# Fitting a minibinder to lumazine synthase, one mutant at a time

An arginine on a surface loop is the landmark of this site, offering a charged tip and a long stem that other side chains can lie against. It belongs to the target, 6,7-dimethyl-8-ribityllumazine synthase from Phycisphaerales, an enzyme of riboflavin biosynthesis.

Target sequence: MARNTSLQPVAVIVSRYNASVTDRLREGARSAYAARGGRGTDLHVFSAPGAYELPVLAREAALSGRYAGVVTLGCVIRGQTRHDRYIAQAVADALMSVALGTGVPVAFGVITAETAGQARDRASGKKGNKGEEAMNAVLDTIETLGAIARGEGGGVVGGRAPDKAASDTSASRLGKTRRGGGKP

Starting binder: MEEMLKEIEELFEEVLSIADPETAKIVELSYDKSMKYYDKYADEDPEFVERSMEVLLDNLERRLRRALR

Co-folded model of the target and the binder:
Amino acid sequence: MARNTSLQPVAVIVSRYNASVTDRLREGARSAYAARGGRGTDLHVFSAPGAYELPVLAREAALSGRYAGVVTLGCVIRGQTRHDRYIAQAVADALMSVALGTGVPVAFGVITAETAGQARDRASGKKGNKGEEAMNAVLDTIETLGAIARGEGGGVVGGRAPDKAASDTSASRLGKTRRGGGKP
Amino acid sequence: MEEMLKEIEELFEEVLSIADPETAKIVELSYDKSMKYYDKYADEDPEFVERSMEVLLDNLERRLRRALR
Repeated sequence: MARNTSLQPVAVIVSRYNASVTDRLREGARSAYAARGGRGTDLHVFSAPGAYELPVLAREAALSGRYAGVVTLGCVIRGQTRHDRYIAQAVADALMSVALGTGVPVAFGVITAETAGQARDRASGKKGNKGEEAMNAVLDTIETLGAIARGEGGGVVGGRAPDKAASDTSASRLGKTRRGGGKP
Repeated sequence: MEEMLKEIEELFEEVLSIADPETAKIVELSYDKSMKYYDKYADEDPEFVERSMEVLLDNLERRLRRALR
């Protein structure tokens, strides 16, 4: 079923902990979304106190039905919290569970670093921007989910050159159809 | 918009008819949240609301195809 080619809405959830780093991650994510043709008003940005709160907020965004993907951004520098290593792992595991449970892609854009300098490098563009990388990963995953749903992008043996294109069944409930941006 | 909302409702009912209880709860929550958002903000932010409805439509279609596997 054909869809509007406009880039779909994405939620970005940004930890305020280490804001000087996470602000740069947010801007990297925003830049990546815009570079892919995303509209600024379709990118919604929400704040979290720290990385530990990212999973519950990502789950709420994913369950809202409004976003095709969720990007979480954070920064954990060794020695700033009592359980910094465990926090990052727990967040990564929880975000994976959100994505699998809801079917909405969720990116783990959390820097884990030994020093503030290392963290800044991952948000400065010298070694790439983790926020940009996370956004691109989510957008690519959204595209791949669509391709899987339509049976495209795989070299499936036995996939017929199907007449399931736009002429598809009047029922159309049996597997696909197309539509312009909400209007035929 | 009216055509898309009708299609969303039809897909929603179809997904619910074949979903396991856990999936059905998630789908119902997302549908309810999306419709409340539409009811509240369709006049204030019509372009975003339209795109968000497209997301819901896509999500329902993917769930239906997943259930058929």

All the structures and binding effects below are computational predictions, not measurements. The binder is a 69-residue helical protein that meets the target mainly through its second and third helices. Every swap is made in the binder, and each mutant is compared with the parent sequence, the best design up to that point.

## 1. D58H + R62I + R65Y

Were the binder to take on D58H + R62I + R65Y, the predicted result would be a large loss of binding. All three positions lie on helix 3. In the parent, Asp58 hydrogen-bonds to the target's Gln8, Arg62 rests on its Leu145 and Ala149, and Arg65 hydrogen-bonds to the backbone of Ala149.

The mutant has no reliable docking arrangement. Isoleucine and tyrosine may lack the flexible reach of the arginines, but no single swap can be blamed.

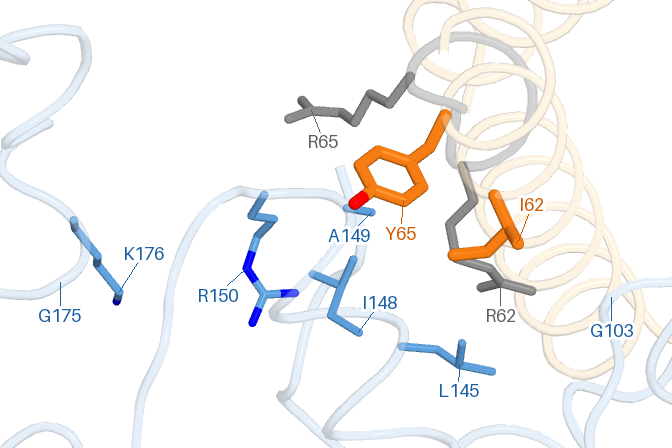
R62I and R65Y near target Leu145 and Ala149, with old side chains gray, new ones orange and target residues blue. In every panel, a dashed line is a polar contact in that particular model; the text counts only contacts that most of the models share.

## 2. V55Y

V55Y seems, in the model, to diminish affinity sharply. The binder's Val55, on helix 3, nestles among the target's Gln8, Arg66 (the landmark arginine), Tyr67 and Ala68. With tyrosine there, no convincing complex emerges. A space that suits a small branched side chain probably cannot hold an aromatic ring.

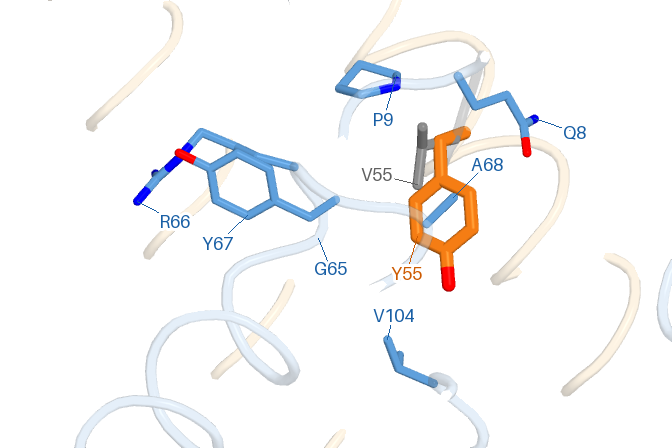
V55Y beside target Gln8, Arg66, Tyr67 and Ala68.

## 3. E50W + R51G

For E50W + R51G, the prediction is a steep regression from the parent sequence. On the binder's third helix, Glu50 has no lasting contact, whereas Arg51 lies against the target's Pro9 and forms a salt bridge with its Asp42.

The mutant cannot be placed with confidence. Glycine removes that side chain and tends to loosen helices, making it the likelier cause, though the tryptophan is not tested separately.

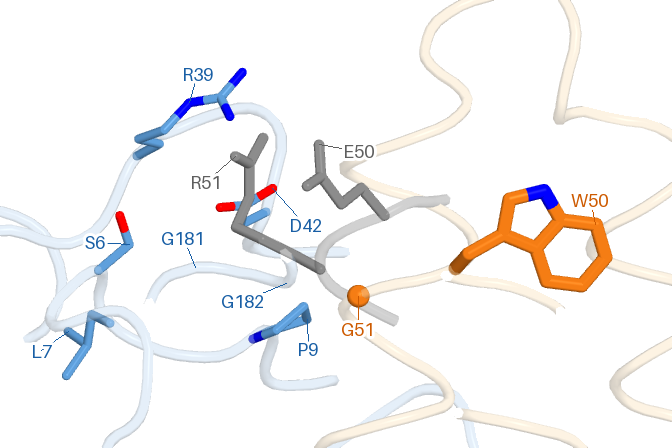
E50W + R51G overlaid on the parent's pose, near target Pro9, Arg39 and Asp42.

## 4. R51Y + D58S

What R51Y + D58S produces is much weaker predicted binding. Tyrosine cannot supply the charge that the binder's Arg51 presents to target Asp42, and serine is shorter than the Asp58 that reaches target Gln8. Either loss could explain why the model finds no dependable pose.

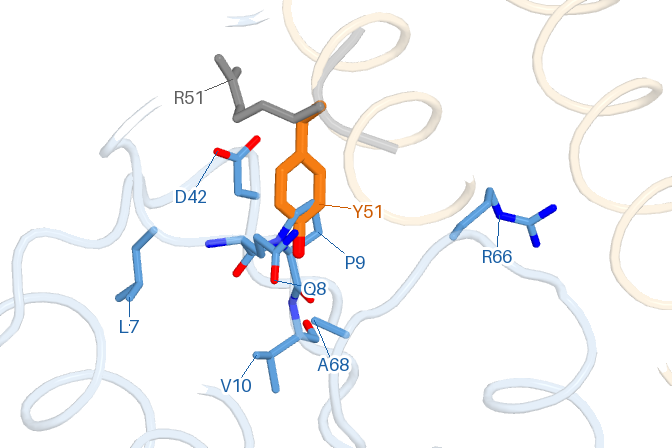
R51Y overlaid on the parent's pose, near target Leu7, Pro9 and Asp42.

## 5. F48Y + V55T + E61Y

With F48Y + V55T + E61Y, the binder would be expected to lose much of its affinity. Along helix 3 of the parent, Phe48 lies against the target's Pro9, His44 and Arg66, Val55 fills its niche, and Glu61 pairs with target Arg179.

No trustworthy pose remains. The first two swaps roughly preserve shape but bring hydroxyls into packed spots, where shedding water may be costly, while the third removes a charge. Their effects cannot be separated.

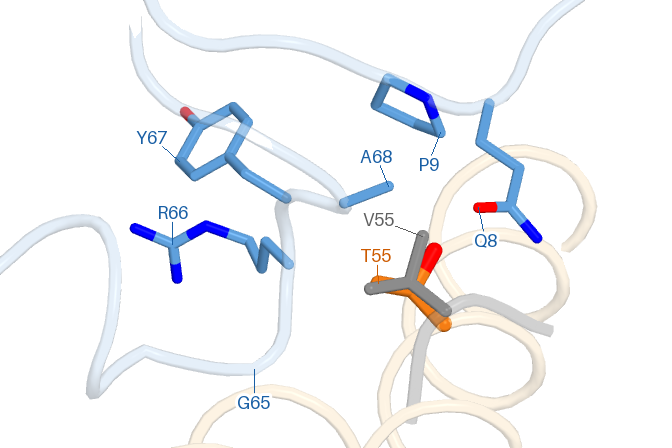
V55T among target Gln8, Pro9, Arg66 and Ala68.

## 6. K33R

K33R seems to leave predicted affinity about where it was. On helix 2, the binder's Lys33 forms a salt bridge with target Glu60 and leans on Leu63 and Ser64. Arginine keeps the bridge and the Ser64 contact but loses Leu63. Either long, positive side chain appears to serve, and the parent sequence stays as it is.

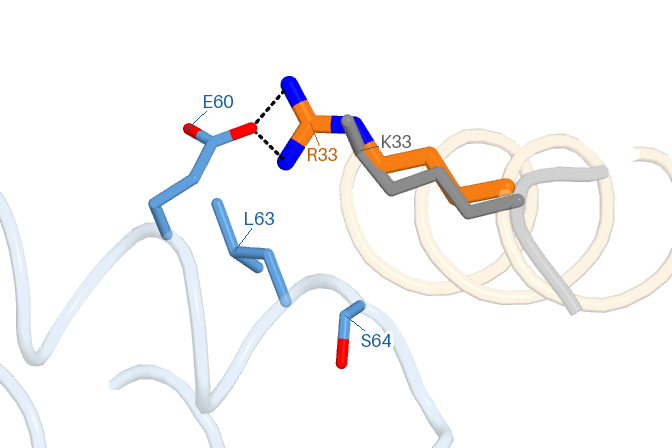
K33R facing target Glu60, Leu63 and Ser64.

## 7. N59T

N59T registers as a predicted improvement on the parent sequence. The binder's Asn59, on helix 3, only grazes target Val104, and threonine makes no persistent contact at all. The contacts do not explain the gain. Thr59 is carried forward.

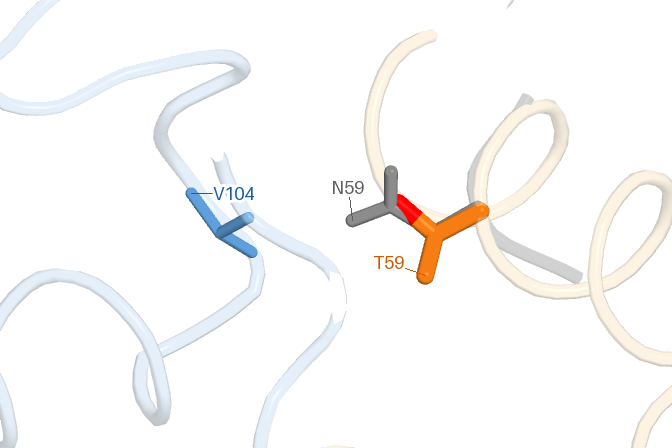
N59T near target Val104.

## 8. Y37L

What Y37L brings is far weaker computed binding. The binder's Tyr37, on helix 2, lies against the target's Arg66, and with leucine the complex is no longer confidently modelled. An aromatic ring offers arginine a broad, electron-rich face, which the shorter, aliphatic leucine presumably cannot replace.

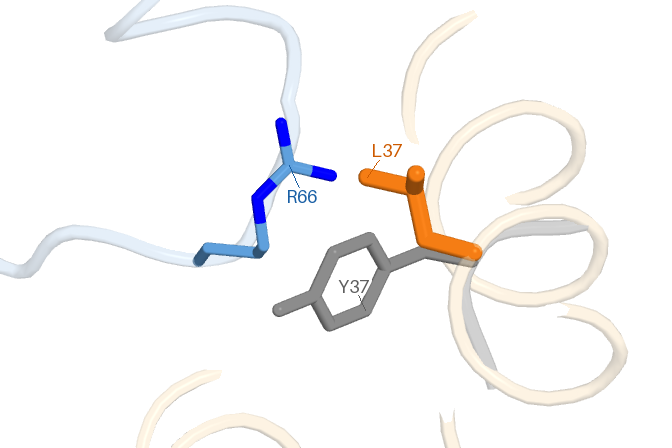
Y37L overlaid on the parent's pose, beside target Arg66.

## 9. L29E + S52D

Were the binder to adopt L29E + S52D, a large loss of binding would be expected. Its Leu29, on helix 2, touches target Leu63, and its Ser52, on helix 3, sits against target Arg66.

The mutant has no credible pose. Aspartate beside arginine looks attractive, but a larger, charged group may fit poorly where serine packs closely. Glutamate also takes away a hydrophobic contact, so the cause stays open.

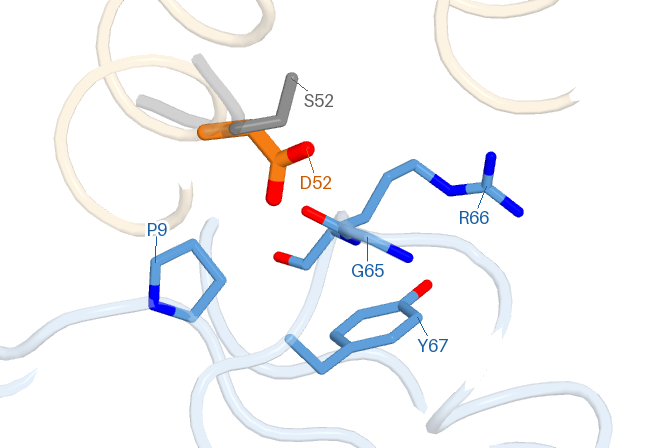
S52D overlaid on the parent's pose, near target Gly65, Arg66 and Tyr67.

## 10. I26T + K33R + R63H

I26T + K33R + R63H seems to enhance affinity in the model. On helix 2, Ile26 packed against target Leu63, while Thr26 only brushes that residue, Gly101 and Thr102. Arg33 keeps the salt bridge to target Glu60. On helix 3, His63 just touches target Thr102, whose backbone Arg63 had hydrogen-bonded.

The binder's Leu29 and Arg62 also lose their packing on target Leu63 and Ala149, respectively, so the contacts offer no clear reason for the gain. K33R was neutral alone, which hints at the other swaps or the combination. All three enter the parent sequence.

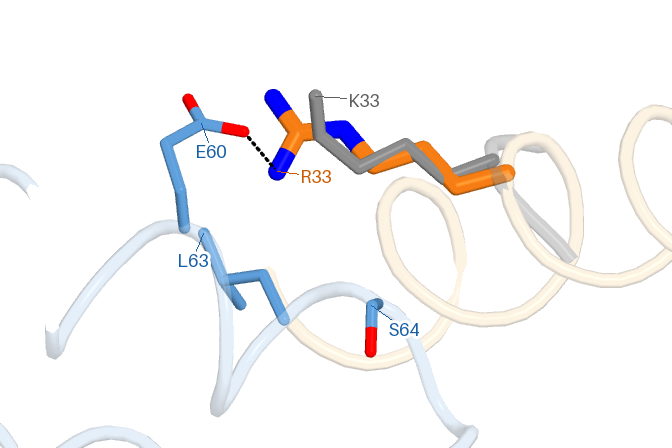
K33R beside target Glu60, Leu63 and Ser64.

## 11. F12Y + V55A + R65N

F12Y + V55A + R65N comes out as a predicted regression from the parent sequence. Position 12, on helix 1, makes no steady contact with either side chain. Ala55 still reaches the target's Gln8 and Ala68 but loses Pro9, Arg66 and Tyr67, and Asn65 gives up the hydrogen bond to the backbone of target Ala149.

The binder shifts. Its Arg33 gains contact with target Ser64, and its Ser52 bonds to the backbone of target Arg66. Its Arg51, however, loses packing on target Asp42 and a hydrogen bond the parent makes to the backbone of target Leu7. The shorter side chains at 55 and 65 plausibly cost more than the shift recovers.

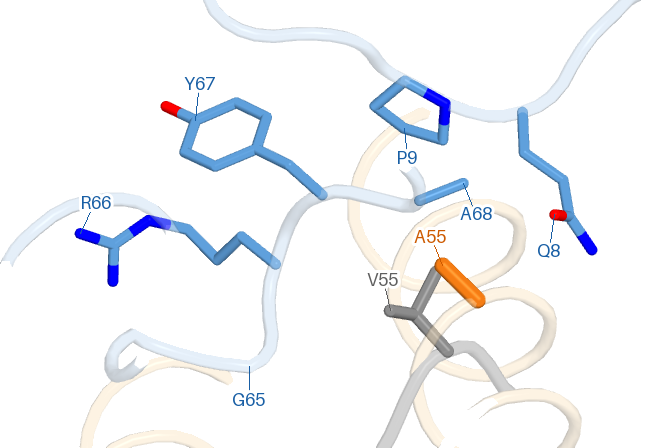
V55A among target Gln8, Pro9, Arg66, Tyr67 and Ala68.

## 12. E47Q + F48K

What E47Q + F48K yields is much weaker modelled binding, with no reliable pose. Near the start of helix 3, the parent's Glu47 pairs with target Arg39, and Phe48 covers the target's Pro9, Asp42 and His44. Glutamine cancels the charge, and lysine trades a flat hydrophobic ring for a flexible, charged chain. Either may contribute.

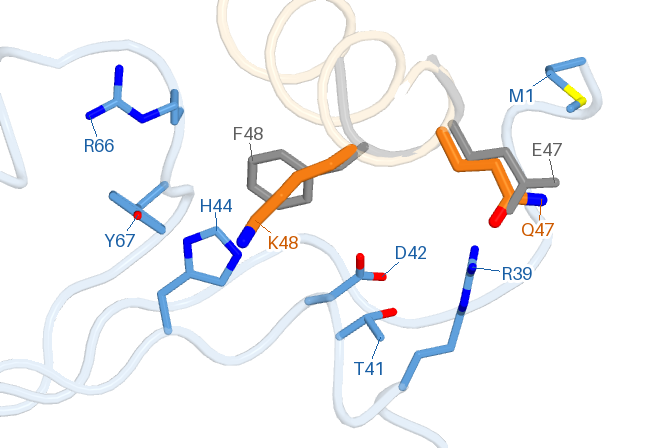
E47Q + F48K overlaid on the parent's pose, near target Arg39, Asp42 and His44.

## 13. L29E + S30I

Were the binder to take on L29E + S30I, the predicted result would be an improvement in binding. On helix 2, position 29 only skims the target's Arg59 and Leu63, as either leucine or glutamate. Ser30 hydrogen-bonded to the backbone of target Leu63, whereas Ile30 packs against that residue.

Covering a leucine with another hydrophobic side chain may be worth more than the lost hydrogen bond, although neither swap is isolated. Glutamate's acceptance here also casts suspicion on S52D in mutant 9, albeit in a different parent. Both swaps are kept.

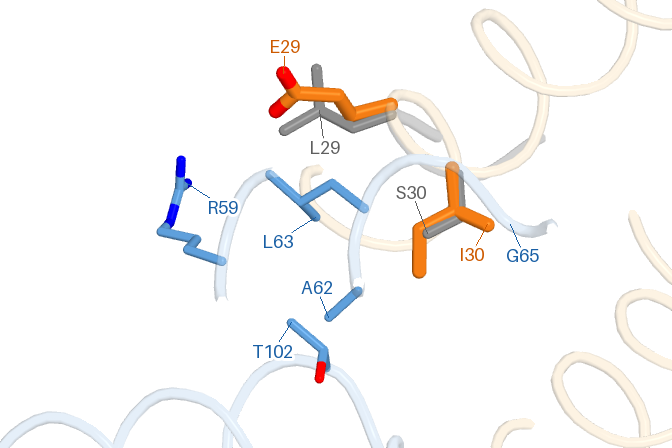
L29E + S30I near target Arg59, Ala62 and Leu63.

## 14. Y37L + E44K

Y37L + E44K seems to diminish computed affinity greatly. The binder's Glu44, on helix 2, has no regular target contact, while Tyr37 still lies on target Arg66. The pose becomes uncertain, and losing the ring may be enough to explain it, as in mutant 8.

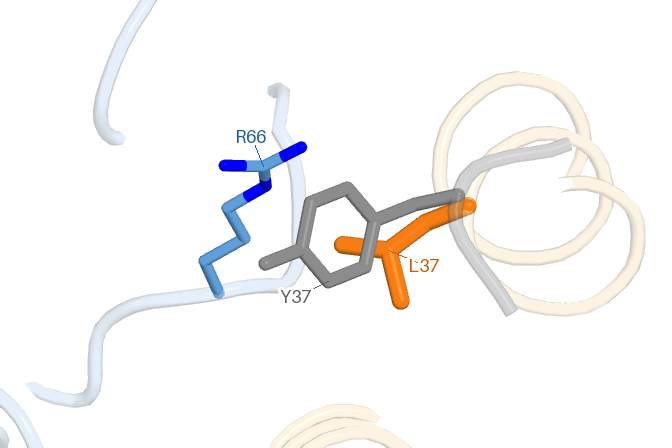
Y37L next to target Arg66.

## 15. Y37L

Y37L alone is predicted to fall far behind the current parent sequence. Again no convincing complex forms, so E44K is not needed for the drop. The gains made elsewhere apparently cannot compensate for removing the binder's aromatic ring from target Arg66.

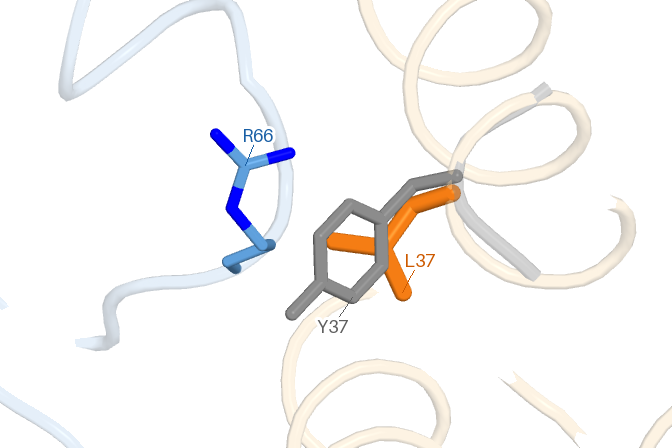
Y37L laid onto the parent's pose, with target Arg66.

## 16. F12Y + E47D + V55A

What F12Y + E47D + V55A produces is weaker predicted binding. The binder's position 12 remains without steady contact, and position 47 now only grazes target Arg39 with either acid. Ala55 keeps the target's Gln8 and Ala68 but lets go of Arg66 and Tyr67.

As in mutant 11, the binder shifts and its Arg51 loses the bond to the backbone of target Leu7. An underfilled niche at 55 is the natural inference, though both mutants also carry F12Y.

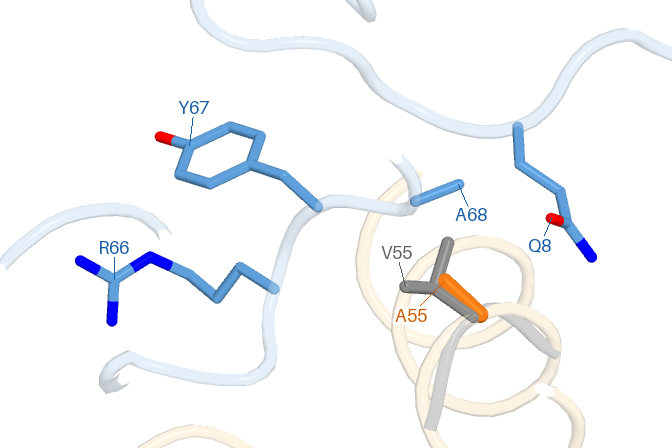
V55A near target Gln8, Arg66, Tyr67 and Ala68, with the parent laid onto the mutant's pose.

## 17. E29L + R51Y + R65D

With E29L + R51Y + R65D, the binder would be expected to suffer a large loss of binding. Leucine returns to a marginal position on helix 2. On helix 3, tyrosine replaces the Arg51 that engages the target's Leu7, Pro9 and Asp42, and aspartate cannot donate the hydrogen bond that Arg65 gives to the backbone of target Ala149. The model settles on no dependable pose, probably through loss of one or both arginines.

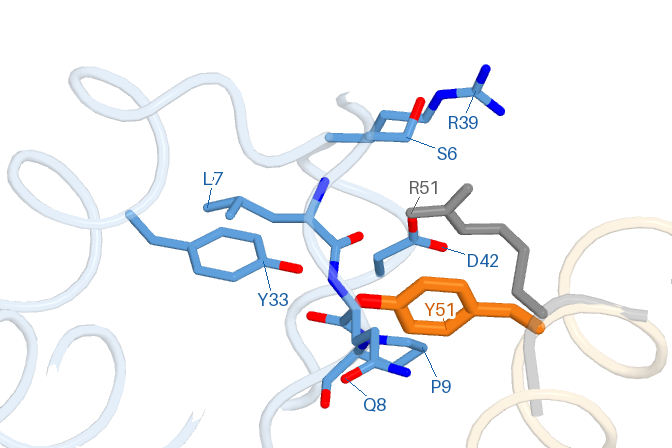
R51Y overlaid on the parent's pose, near target Leu7, Pro9, Arg39 and Asp42.

## What this target wants from a binder

The best design is mutant 13, carrying I26T + L29E + S30I + K33R + N59T + R63H. It is predicted to bind far better than the starting binder, with a confidently modelled interface.

Final binder: MEEMLKEIEELFEEVLSIADPETAKTVEEIYDRSMKYYDKYADEDPEFVERSMEVLLDTLERHLRRALR

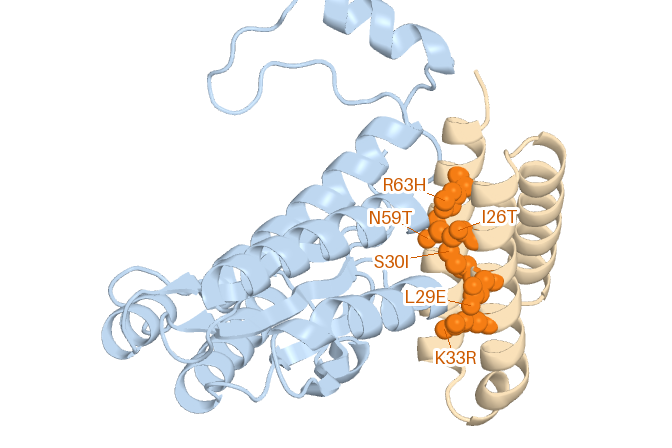
The whole final complex, with the target pale blue, the binder pale orange and side chains that differ from the start as orange spheres.

The predictions favor surrounding the target's Arg66 with an aromatic ring at binder position 37 and a compact, nonpolar valine at 55. These positions have the clearest evidence, since Y37L and V55Y each cause a large predicted loss alone. Alanine at 55 appears too small, and a small, neutral Ser52 completes the group.

Elsewhere on helix 3, they favor keeping Phe48 against the target's Pro9 and His44, and Arg51 paired with its Asp42. Binder Asp58 hydrogen-bonds to target Gln8, while Arg62, His63 and Arg65 bond to the target backbone at Gly103, Thr102 and Ala149, respectively. These positions were changed only in combinations, so their individual importance is less certain.

Helix 2 offers room for change. Here the predictions favor hydrophobic Ile30 against target Leu63, a long positive side chain at 33 for target Glu60, and Ser34 bonded to the backbone of target Ser64. They argue against removing the ring at 37, resizing the side chain at 55 and, more tentatively, putting charges at 48 or 52 or giving up the arginines at 51 and 65.